Changing an antibody against a Tupanvirus autophagy-related protein

Target sequence, possibly one domain of the protein: MNKNKLTLGEKCIQIYPNKIPIIVNLKNINVTNFNNKFLVENDIEMSYVLVIIRRKIRIAHNESLCMFIGNNLVDSPDLVSTFYSKYKNQNDGCLHITVCKQNIFGK

Starting antibody, heavy-chain and light-chain variable domains: VH: QVKLVQSGAEVKKPGASVKVSCKASGYTSDDEFMAWVRQAPGQGLEWIGEIALENGDTNYAQKFQGRATMTADTSTSTVYMELSSLRSEDTAVYYCARYNIVNQSKVVWGQGTTVTVSS VL: DIQMTQSPSSLSASVGDRVTITCQASQDGPSIWNWYQQKPGKAPKLLIYYAKKLQSGVPSRFSGSGSGTDYTFTISSLQPEDIATYYCQQLRSFIWTFGGGTKVEIK

Predicted complex (target, then binder):
């Protein structure tokens, strides 16, 4: 890491120390004008992030979604801060979440 | 910093319509919605529906589908809720509430608008 | 449609008593849960968001807990200014659902 230059995530946390920068990548979900970058409180469960994402993309309530960070399915009640500490992207300092419909995996 | 100011009290006869306004002071951001909630005298809170401030998309509770219409005027930062075919049961205080889906602590309520439906 | 059962509908307690209010949803699923206080003639006031987070300026005697379909709101030591009606609120997908309310009075 270059100690004279802060990543995007490090800059965000300096300004908002109780927030975590999220970047969402949608797989096989078509949404126009999706703002895929946002800050969430660090002390909420990851399940609440899924509620936020569902609302932002206006997915039908009967469609199930999965969240991944890299190859790791998000399936625990752990806090956003726990996932950030473990999985943050070293290049930009953000937590990258991939979201897809559950039926893509359930063949 | 956001403050919501609603239009004044209304008295209507059965079968009429009412249009309540809710004006925001302050700017609108992404991921914000204006919800409408009513409360009949001595009763609980009842959600009517909401409008997305970004694009005007609406979602209504099933009970109000076909009777409630929500619109937004971005030039005046004002949201409207119109309820048609009024009945005495529609007598209530009507609240607007602006909320942010990403930041749940960022909720602001209007002062309420009393609508009385009487013959 | 989601049914919300809030209990009790009313209660009477002494200053200093512990007060507990519960809400139960008919279906599990990704949702956000909040608690509101309402005094006569006033708009509802947010006390607790994300089930357990205290809103800024709200006294620490108020707390929330729960998961899944069962949520609890607690006043650890009832004060005279806590006379109000309390509502749970669920946000699931695009829909707000309120509990029936709990009127809290001082003996």
């Amino acid at each position: 890491m270059n100690k004279n230059k802060l990543t995007l995530g490090e800059k965000c946390i300096q300004i908002y120390p109780n927030k975590i920068p999220i970047i969402v990548n949608l797989k096989n979900i078509n949404v126009t004008n999706f703002n895929n970058k946002f800050l969430v409180e660090n002390d909420i469960e990851m399940s609440y992030v899924l509620v936020i994402i569902r609302r932002k993309i206006r997915i039908a309530h009967n469609e199930s979604l999965c969240m991944f960070i890299g190859n790791n399915l998000v399936d625990s009640p752990d806090l956003v801060s726990t996932f950030y500490s473990k999985y943050k992207n070293q290049n930009d300092g953000c937590l990258h979440i991939t979201v897809c419909k559950q039926n893509i995996f359930g063949k | 910093q956001v403050k919501l100011v609603q239009s004044g009290a209304e008295v209507k006869k059965p079968g009429a319509s009412v249009k309540v306004s809710c004006k925001a002071s302050g700017y609108t951001s992404d991921d914000e919605f204006m919800a409408w909630v009513r409360q009949a005298p001595g009763q609980g809170l009842e959600w009517i529906g909401e409008i997305a401030l970004e694009n005007g998309d609406t979602n209504y509770a099933q009970k109000f589908q076909g009777r409630a219409t929500m619109t937004a005027d971005t030039s005046t930062s004002t949201v409207y809720m119109e309820l048609s075919s009024l009945r005495s049961e529609d007598t209530a205080v009507y609240y607007c509430a602006r909320y942010n889906i990403v930041n749940q602590s960022k909720v602001v309520w209007g002062q309420g608008t009393t609508v009385t439906v009487s013959s | 449609d989601i049914q919300m059962t809030q209990s009790p509908s009313s209660l009477s307690a002494s200053v200093g008593d512990r007060v507990t209010i519960t809400c139960q949803a008919s279906q599990d699923g990704p949702s956000i849960w909040n608690w509101y206080q309402q005094k006569p003639g006033k708009a509802p006031k947010l006390l607790i968001y994300y089930a357990k987070k205290l809103q800024s300026g709200v006294p620490s005697r108020f707390s929330g807990s729960g998961s899944g379909t069962d949520y609890t709101f607690t006043i650890s030591s009832l004060q005279p200014e806590d006379i109000a009606t309390y509502y749970c609120q669920q946000l699931r997908s695009f829909i707000w659902t309120f509990g029936g309310g709990t009127k809290v009075e001082i003996k």

The site centers on a helical stretch of the target carrying Y48, V51, I52, R54, R55 and K56. On one side lie the acidic E41, D43 and E45, along with I44, and on the other a loop running from R58 to H61. Target K19, N35 and F38 complete the surface. Residues are numbered sequentially along each chain, without an antibody numbering scheme.

Every structure and outcome here is computed, so the effects on binding are informed guesses rather than measurements. Each design is made from and compared with the template, the best antibody so far.

1. Light-chain K53G changes a CDR-L2 lysine that forms salt bridges with target E41 and D43 and lies against D43 and I44. The design is far less likely to bind, by the model, and the starting antibody remains the template. No reliable pose emerges. Glycine supplies neither charge nor side-chain surface, so the likely cause is a lost anchor on the acidic patch, perhaps compounded by a looser loop.

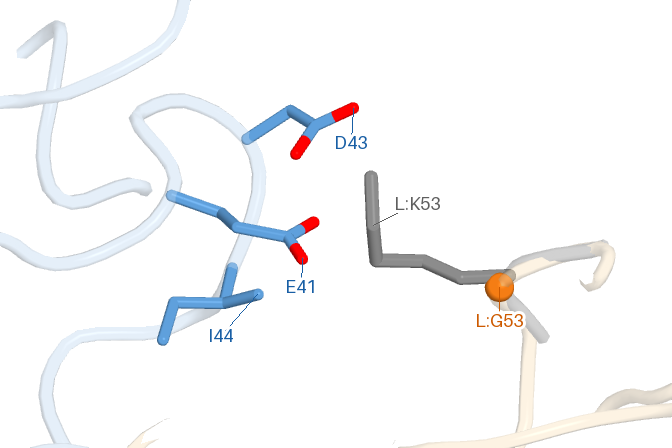
Light-chain K53G, laid onto the earlier pose near target E41, D43 and I44, with the old side chain gray, the new one orange and target residues blue. Here and below, any dashes link polar atoms that lie close in one sampled model; only those that persist from model to model count as bonds in the text.

2. Light-chain F94W enlarges a CDR-L3 ring that rests on target R55 and R58. Predicted binding is stronger, and this becomes the template. Tryptophan keeps those contacts and reaches target I59 and A60, although light-chain K53 no longer packs against target D43. A broad aromatic face suits arginine's flat, charged tip and hydrocarbon stem, which plausibly explains the gain.

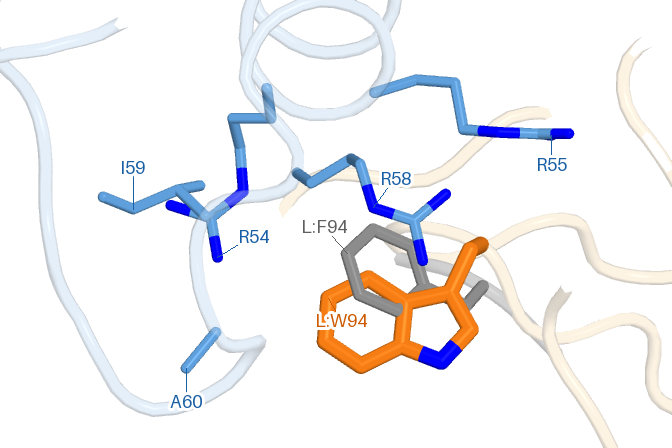
Light-chain F94W with target R54, R55, R58, I59 and A60.

3. Light-chain Y50S+A51G+R92Q replaces a CDR-L2 tyrosine that nestles against target I44 and Y48 and makes a backbone hydrogen bond with Y48. The old alanine and arginine only graze target Y48 and H61, respectively. The swaps are expected to hurt greatly and are dropped. The model cannot place the antibody with confidence. Losing the ring is the leading suspect, though the other swaps may share the blame.

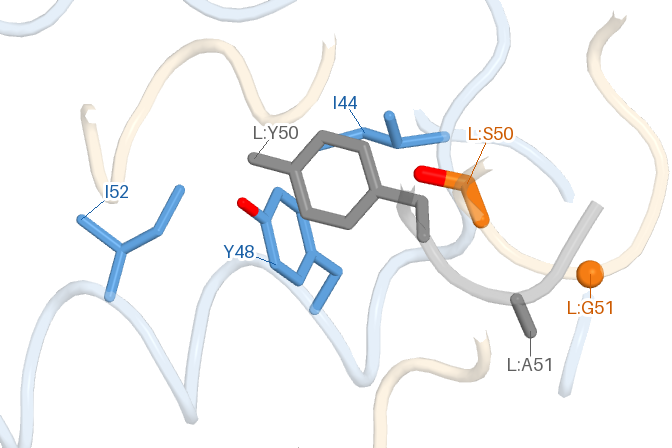
Light-chain Y50S+A51G with target I44, Y48 and I52.

4. Heavy-chain I101E joins light-chain Y49N+Y50F. The CDR-H3 isoleucine leans on target R55, the framework Y49 touches and hydrogen-bonds to target E41, and light-chain Y50 covers target I44 and Y48. By the score, the design is far inferior, so the template stays. With no dependable pose, the cause is uncertain: a hydrophobic contact turns charged, one tyrosine shrinks and another loses its hydroxyl, all at once.

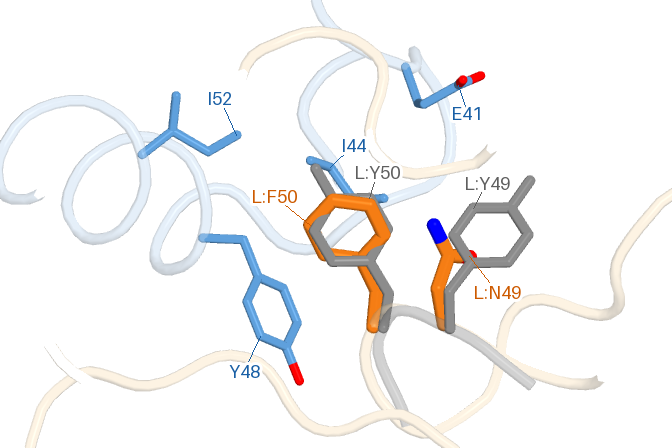
Light-chain Y49N+Y50F with target E41, I44, Y48 and I52.

5. Light-chain S31A+L91K+S93I changes a serine that brushes target Y48 and V51, a leucine at the edge of target R55, and a serine against target H61. Predicted binding is much weaker, and none of the swaps is kept. The pose is again unresolved. Lysine near an arginine could be repelled, and isoleucine could crowd the target loop, but neither idea is tested separately.

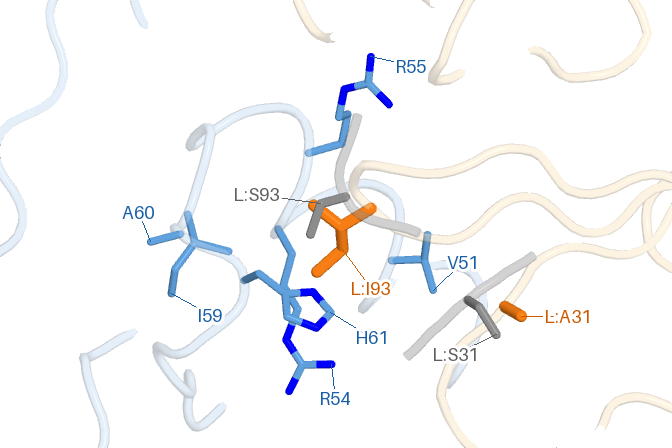
Light-chain S31A+S93I with target V51, R54, R55, I59, A60 and H61.

6. Heavy-chain D30E+E32I+K106E lengthens a CDR-H1 aspartate that hydrogen-bonds to target N35, and changes two residues with no lasting target contact. This design is more likely to bind, by the model, and all three swaps enter the template. Glutamate keeps the hydrogen bond and also packs against target N35, while the other two positions still make no steady contact. The extra reach may help, but so may indirect effects on loop shape or charge.

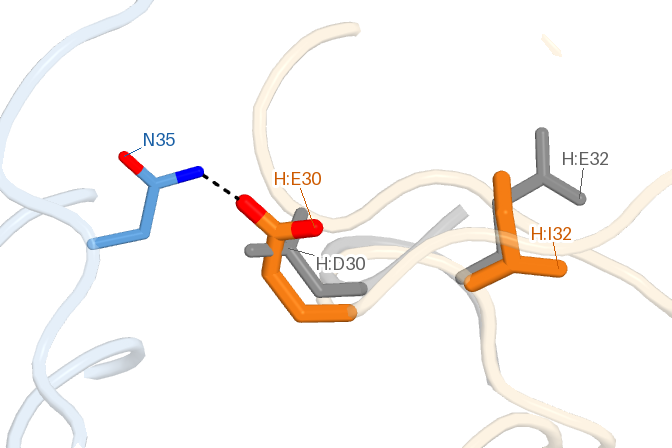
Heavy-chain D30E+E32I with target N35.

7. Light-chain S31T+Y49K+W94N alters the serine near target Y48 and V51, the tyrosine bonded to target E41, and the tryptophan spread over target R55, R58, I59 and A60. The result is inferior by the score and is set aside. Threonine stays peripheral, lysine pairs with target E41, and asparagine touches and hydrogen-bonds to target R55. Light-chain K52 gains a salt bridge with target E45, while heavy-chain E50 loses its own with target R55. The new polar contacts apparently fail to repay that loss and the missing rings.

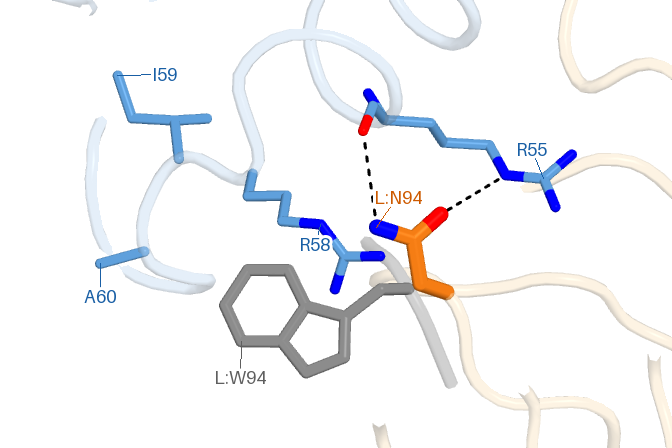
Light-chain W94N with target R55, R58, I59 and A60.

8. Heavy-chain E30D+Y99R comes with light-chain Y50F. The old residues contact target N35, hydrogen-bond to target R55, and cover target I44 and Y48, respectively. The combination is expected to hurt badly, leaving the template unchanged. Aspartate only skims target N35, and arginine finds no steady partner. Phenylalanine keeps the packing but lacks the backbone hydrogen bond, and light-chain P30 slips off target R54. Lost hydrogen bonds and added positive charge near target R55 could both contribute.

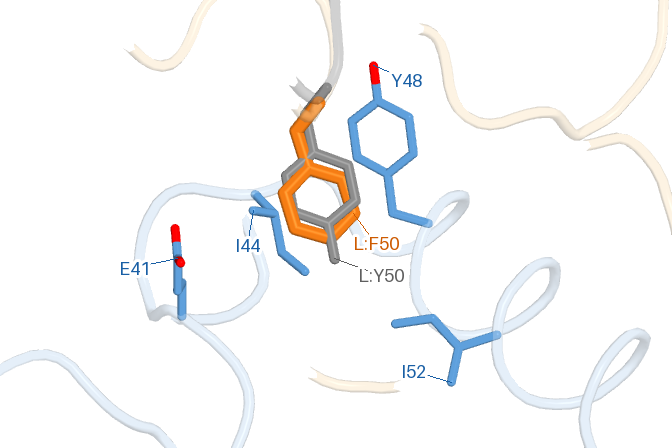
Light-chain Y50F with target E41, I44, Y48 and I52.

9. Heavy-chain N59S+I101V and light-chain S31A each trim a side chain. The isoleucine lies against target R55 and K56, while the asparagine just reaches target R58 and the serine target Y48 and V51. Predicted binding is weaker, so the template holds. Valine retains R55 but loses K56, and the other two positions stay marginal. Light-chain S93 gains a hydrogen bond to target R54, but light-chain Y49 stops packing on target E41. Thinner packing is a plausible cause, though no swap is isolated.

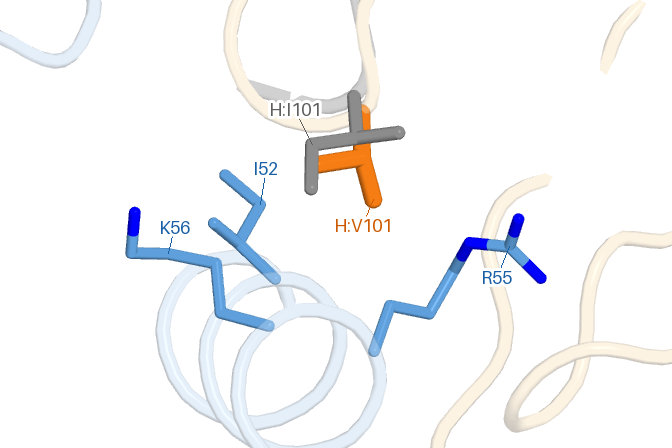
Heavy-chain I101V with target I52, R55 and K56.

10. Light-chain P30T+S31N+Y50W changes the CDR-L1 proline against target R54, its lightly touching serine neighbor, and the tyrosine on target I44 and Y48. The model finds this design much less likely to bind, and it is discarded. No trustworthy pose is available. Tryptophan may be too bulky here, or removing proline may unsettle CDR-L1.

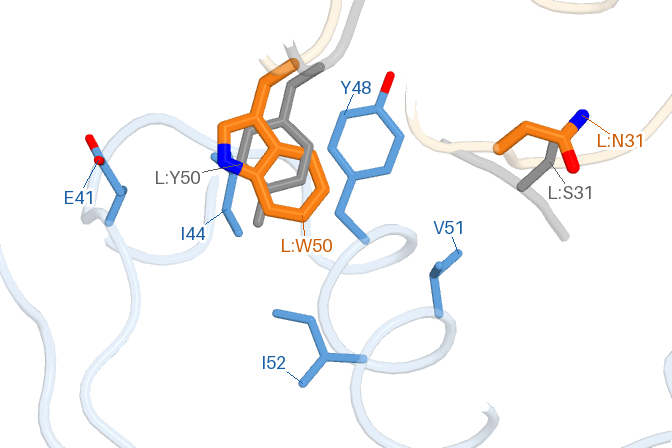
Light-chain S31N+Y50W with target E41, I44, Y48, V51 and I52.

11. Heavy-chain F33Y+S105G accompanies light-chain W94D. The phenylalanine rests on target R55, the serine grazes target E41, and the tryptophan spans target R55 and the following loop. Predicted binding is about the same, and the template stays. Tyrosine touches target R55 and R58 only lightly, and glycine makes no steady contact. Aspartate packs against target R55 and forms a salt bridge with it, while light-chain K52 pairs with target E45. Charge pairing may therefore make up for lost aromatic surface.

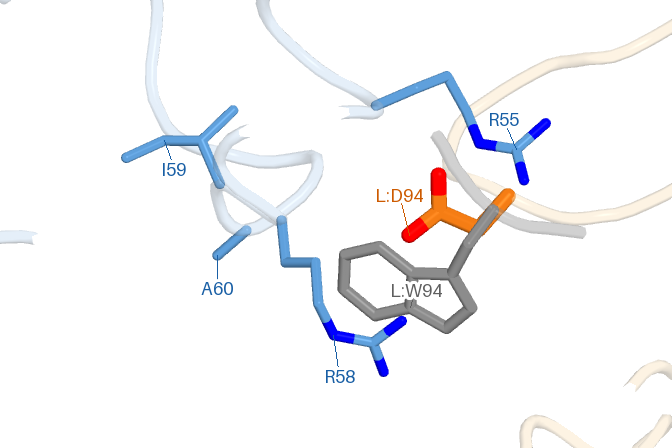
Light-chain W94D with target R55, R58, I59 and A60.

12. Heavy-chain E50W+I101D and light-chain W94E replace three residues around target R55: its glutamate salt-bridge partner and the isoleucine and tryptophan that pack against it. This design is far inferior by the score and goes no further. The new tryptophan merely brushes target R58, aspartate pairs with target R55 and K56, and glutamate with target R58. Light-chain K52 reaches target E45, while heavy-chain E30 loses its packing on target N35. New salt bridges are no guarantee, perhaps because burying charges costs them their surrounding water. As in design 7, losing the heavy-chain E50 bridge may also matter.

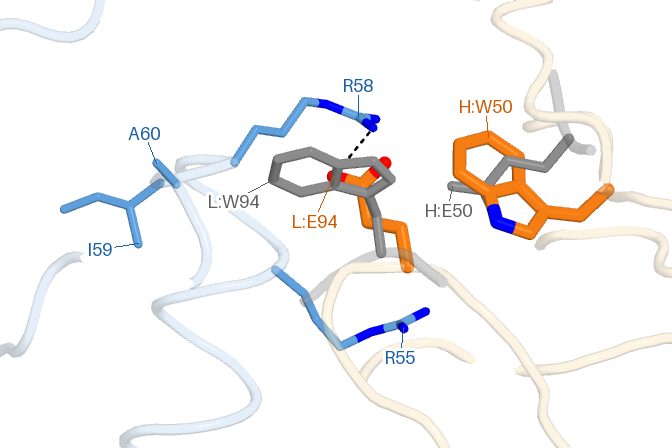
Heavy-chain E50W and light-chain W94E with target R55, R58, I59 and A60.

13. Heavy-chain F33V+V102I is combined with light-chain K53V. The phenylalanine contacts target R55, the CDR-H3 valine sits on target F38 and I52, and the lysine bridges target E41 and D43. Predicted binding is far weaker, and the swaps are left behind. Isoleucine preserves the hydrophobic contacts and light-chain L91 now packs on target R55, but both new valines make only faint contact. Given design 1, the lost lysine salt bridges are the likeliest cause.

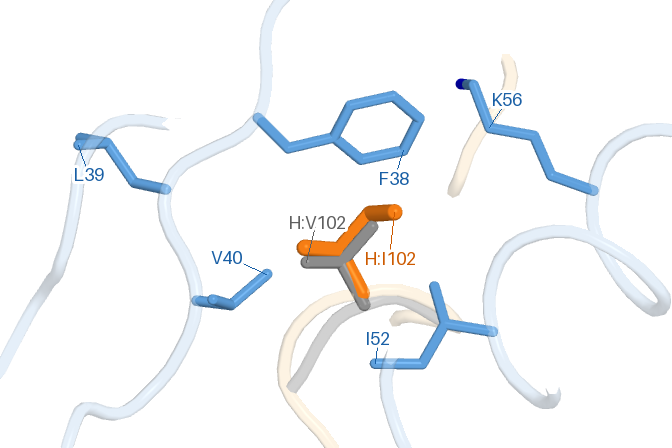
Heavy-chain V102I with target F38, L39, V40, I52 and K56.

14. Heavy-chain F33Y+M34I+V107T adds a hydroxyl to the ring on target R55 and changes two residues without steady target contacts. The swaps are expected neither to help nor to hurt, and are not adopted. Tyrosine still packs on R55, and the other two remain uninvolved. Light-chain W94 loses target I59 and A60, which suggests those outer contacts are dispensable.

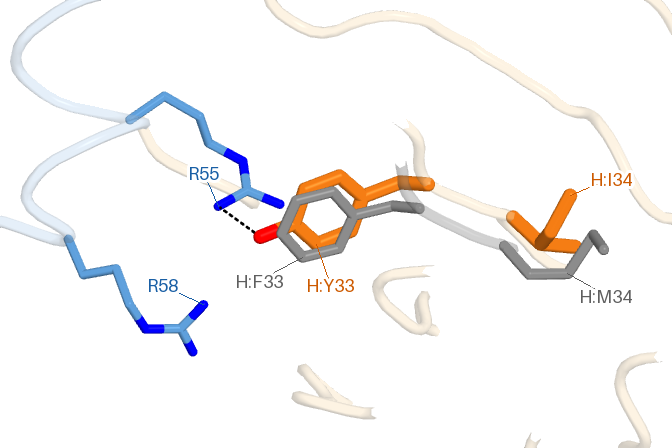
Heavy-chain F33Y+M34I with target R55 and R58.

15. Heavy-chain N103D puts a charge on a CDR-H3 residue that lightly touches target K19 and E41. By the model, binding is about as likely as before, so the template is retained. Aspartate forms a salt bridge with K19 but also sits near the negative E41. Attraction and repulsion may roughly cancel.

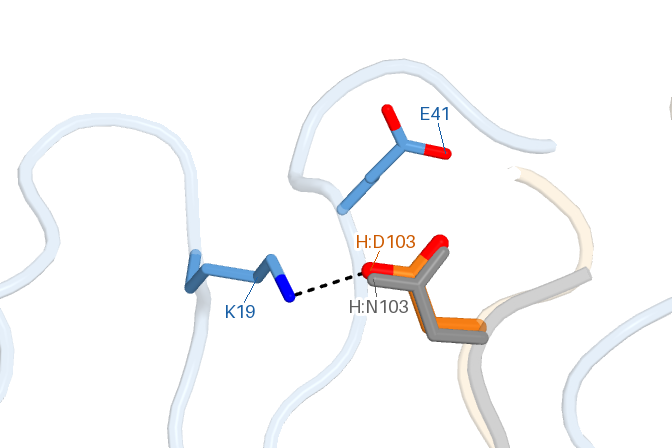
Heavy-chain N103D with target K19 and E41.

16. Heavy-chain N103S shortens the same asparagine beside target K19 and E41. The design is level with the template by the score and does not replace it. Serine just grazes K19. The asparagine probably contributes little, leaving this position tolerant of small polar side chains.

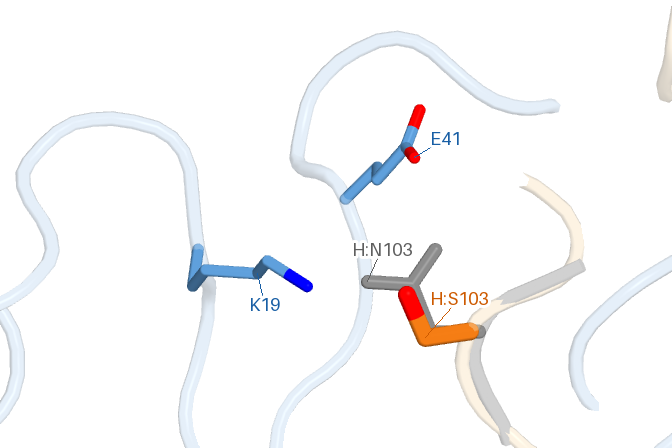
Heavy-chain N103S with target K19 and E41.

17. Heavy-chain F33L exchanges the ring on target R55 for a branched hydrocarbon. Predicted binding hardly moves, and the phenylalanine stays. Leucine has little contact with R55, and light-chain Y50 loses its backbone hydrogen bond to target Y48. Neither this ring nor that bond seems essential, so the bond's loss alone is unlikely to explain design 8.

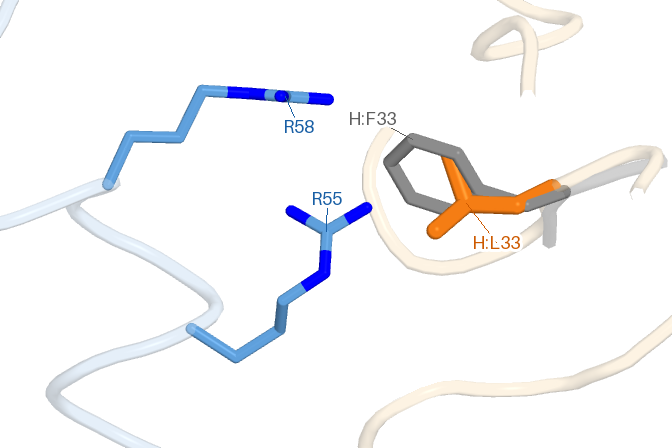
Heavy-chain F33L with target R55 and R58.

18. Heavy-chain N103D returns alongside light-chain R92Y+S93D. All three old residues make only light contact: the asparagine with target K19 and E41, the arginine with target H61, and the serine with target R54, R55 and I59 through H61. The design is superior by the score and becomes the template. Tyrosine packs against target H61, while light-chain D93 touches and hydrogen-bonds to H61 and forms a salt bridge with target R54. Heavy-chain D103 again pairs with target K19 close to E41. Light-chain K52 gains target E45, and light-chain W94 gives up target I59 and A60. Since N103D alone is neutral, the gain probably comes from the CDR-L3 pair, which makes the loop more negative beside a basic surface.

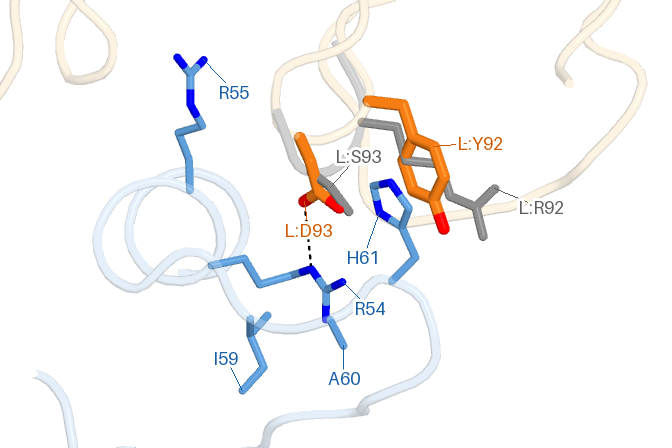
Light-chain R92Y+S93D with target R54, R55, I59, A60 and H61.

Design 18 is the best overall, with much stronger predicted binding than the starting antibody and a confidently modelled interface. It carries heavy-chain D30E+E32I+N103D+K106E and light-chain R92Y+S93D+F94W.

Final sequences: VH: QVKLVQSGAEVKKPGASVKVSCKASGYTSEDIFMAWVRQAPGQGLEWIGEIALENGDTNYAQKFQGRATMTADTSTSTVYMELSSLRSEDTAVYYCARYNIVDQSEVVWGQGTTVTVSS VL: DIQMTQSPSSLSASVGDRVTITCQASQDGPSIWNWYQQKPGKAPKLLIYYAKKLQSGVPSRFSGSGSGTDYTFTISSLQPEDIATYYCQQLYDWIWTFGGGTKVEIK

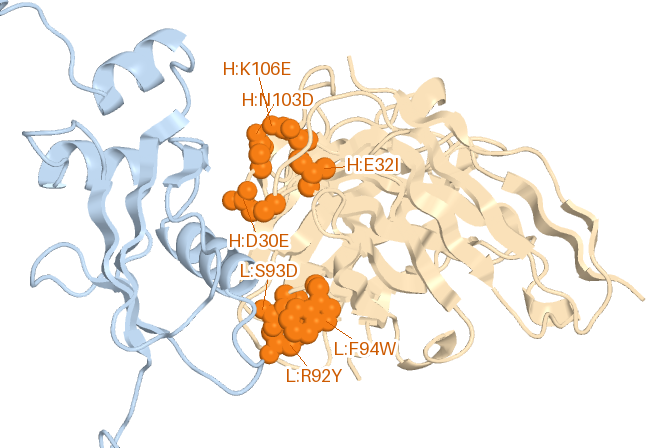
The final complex, with the target pale blue, the antibody pale orange and side chains that differ from the start as orange spheres.

The predictions favor a binder that matches each charged region of this target while preserving close packing. At target E41 and D43, they favor light-chain K53, supported by light-chain Y49 on E41. Next door, they favor keeping light-chain Y50 against target I44 and Y48, although it is only ever changed alongside other residues.

Around target R55, the preferred arrangement mixes an acid, heavy-chain E50, with a hydrogen-bonding heavy-chain Y99, a hydrophobic heavy-chain I101 and an aromatic light-chain W94. Heavy-chain V102 provides a hydrophobic contact for target F38 and I52. Toward the edges, the best design uses acidic heavy-chain E30 and D31 near target N35 and K56, an aromatic light-chain Y92 on target H61, and an acidic light-chain D93 between target R54 and H61. Heavy-chain positions 33 and 103 allow some variety.

The clearest thing to avoid is removing the lysine at light-chain 53. With less certainty, the predictions also discourage adding positive charge near target R55, losing its glutamate partner, and shrinking heavy-chain I101 or turning it into an acid for the sake of a salt bridge.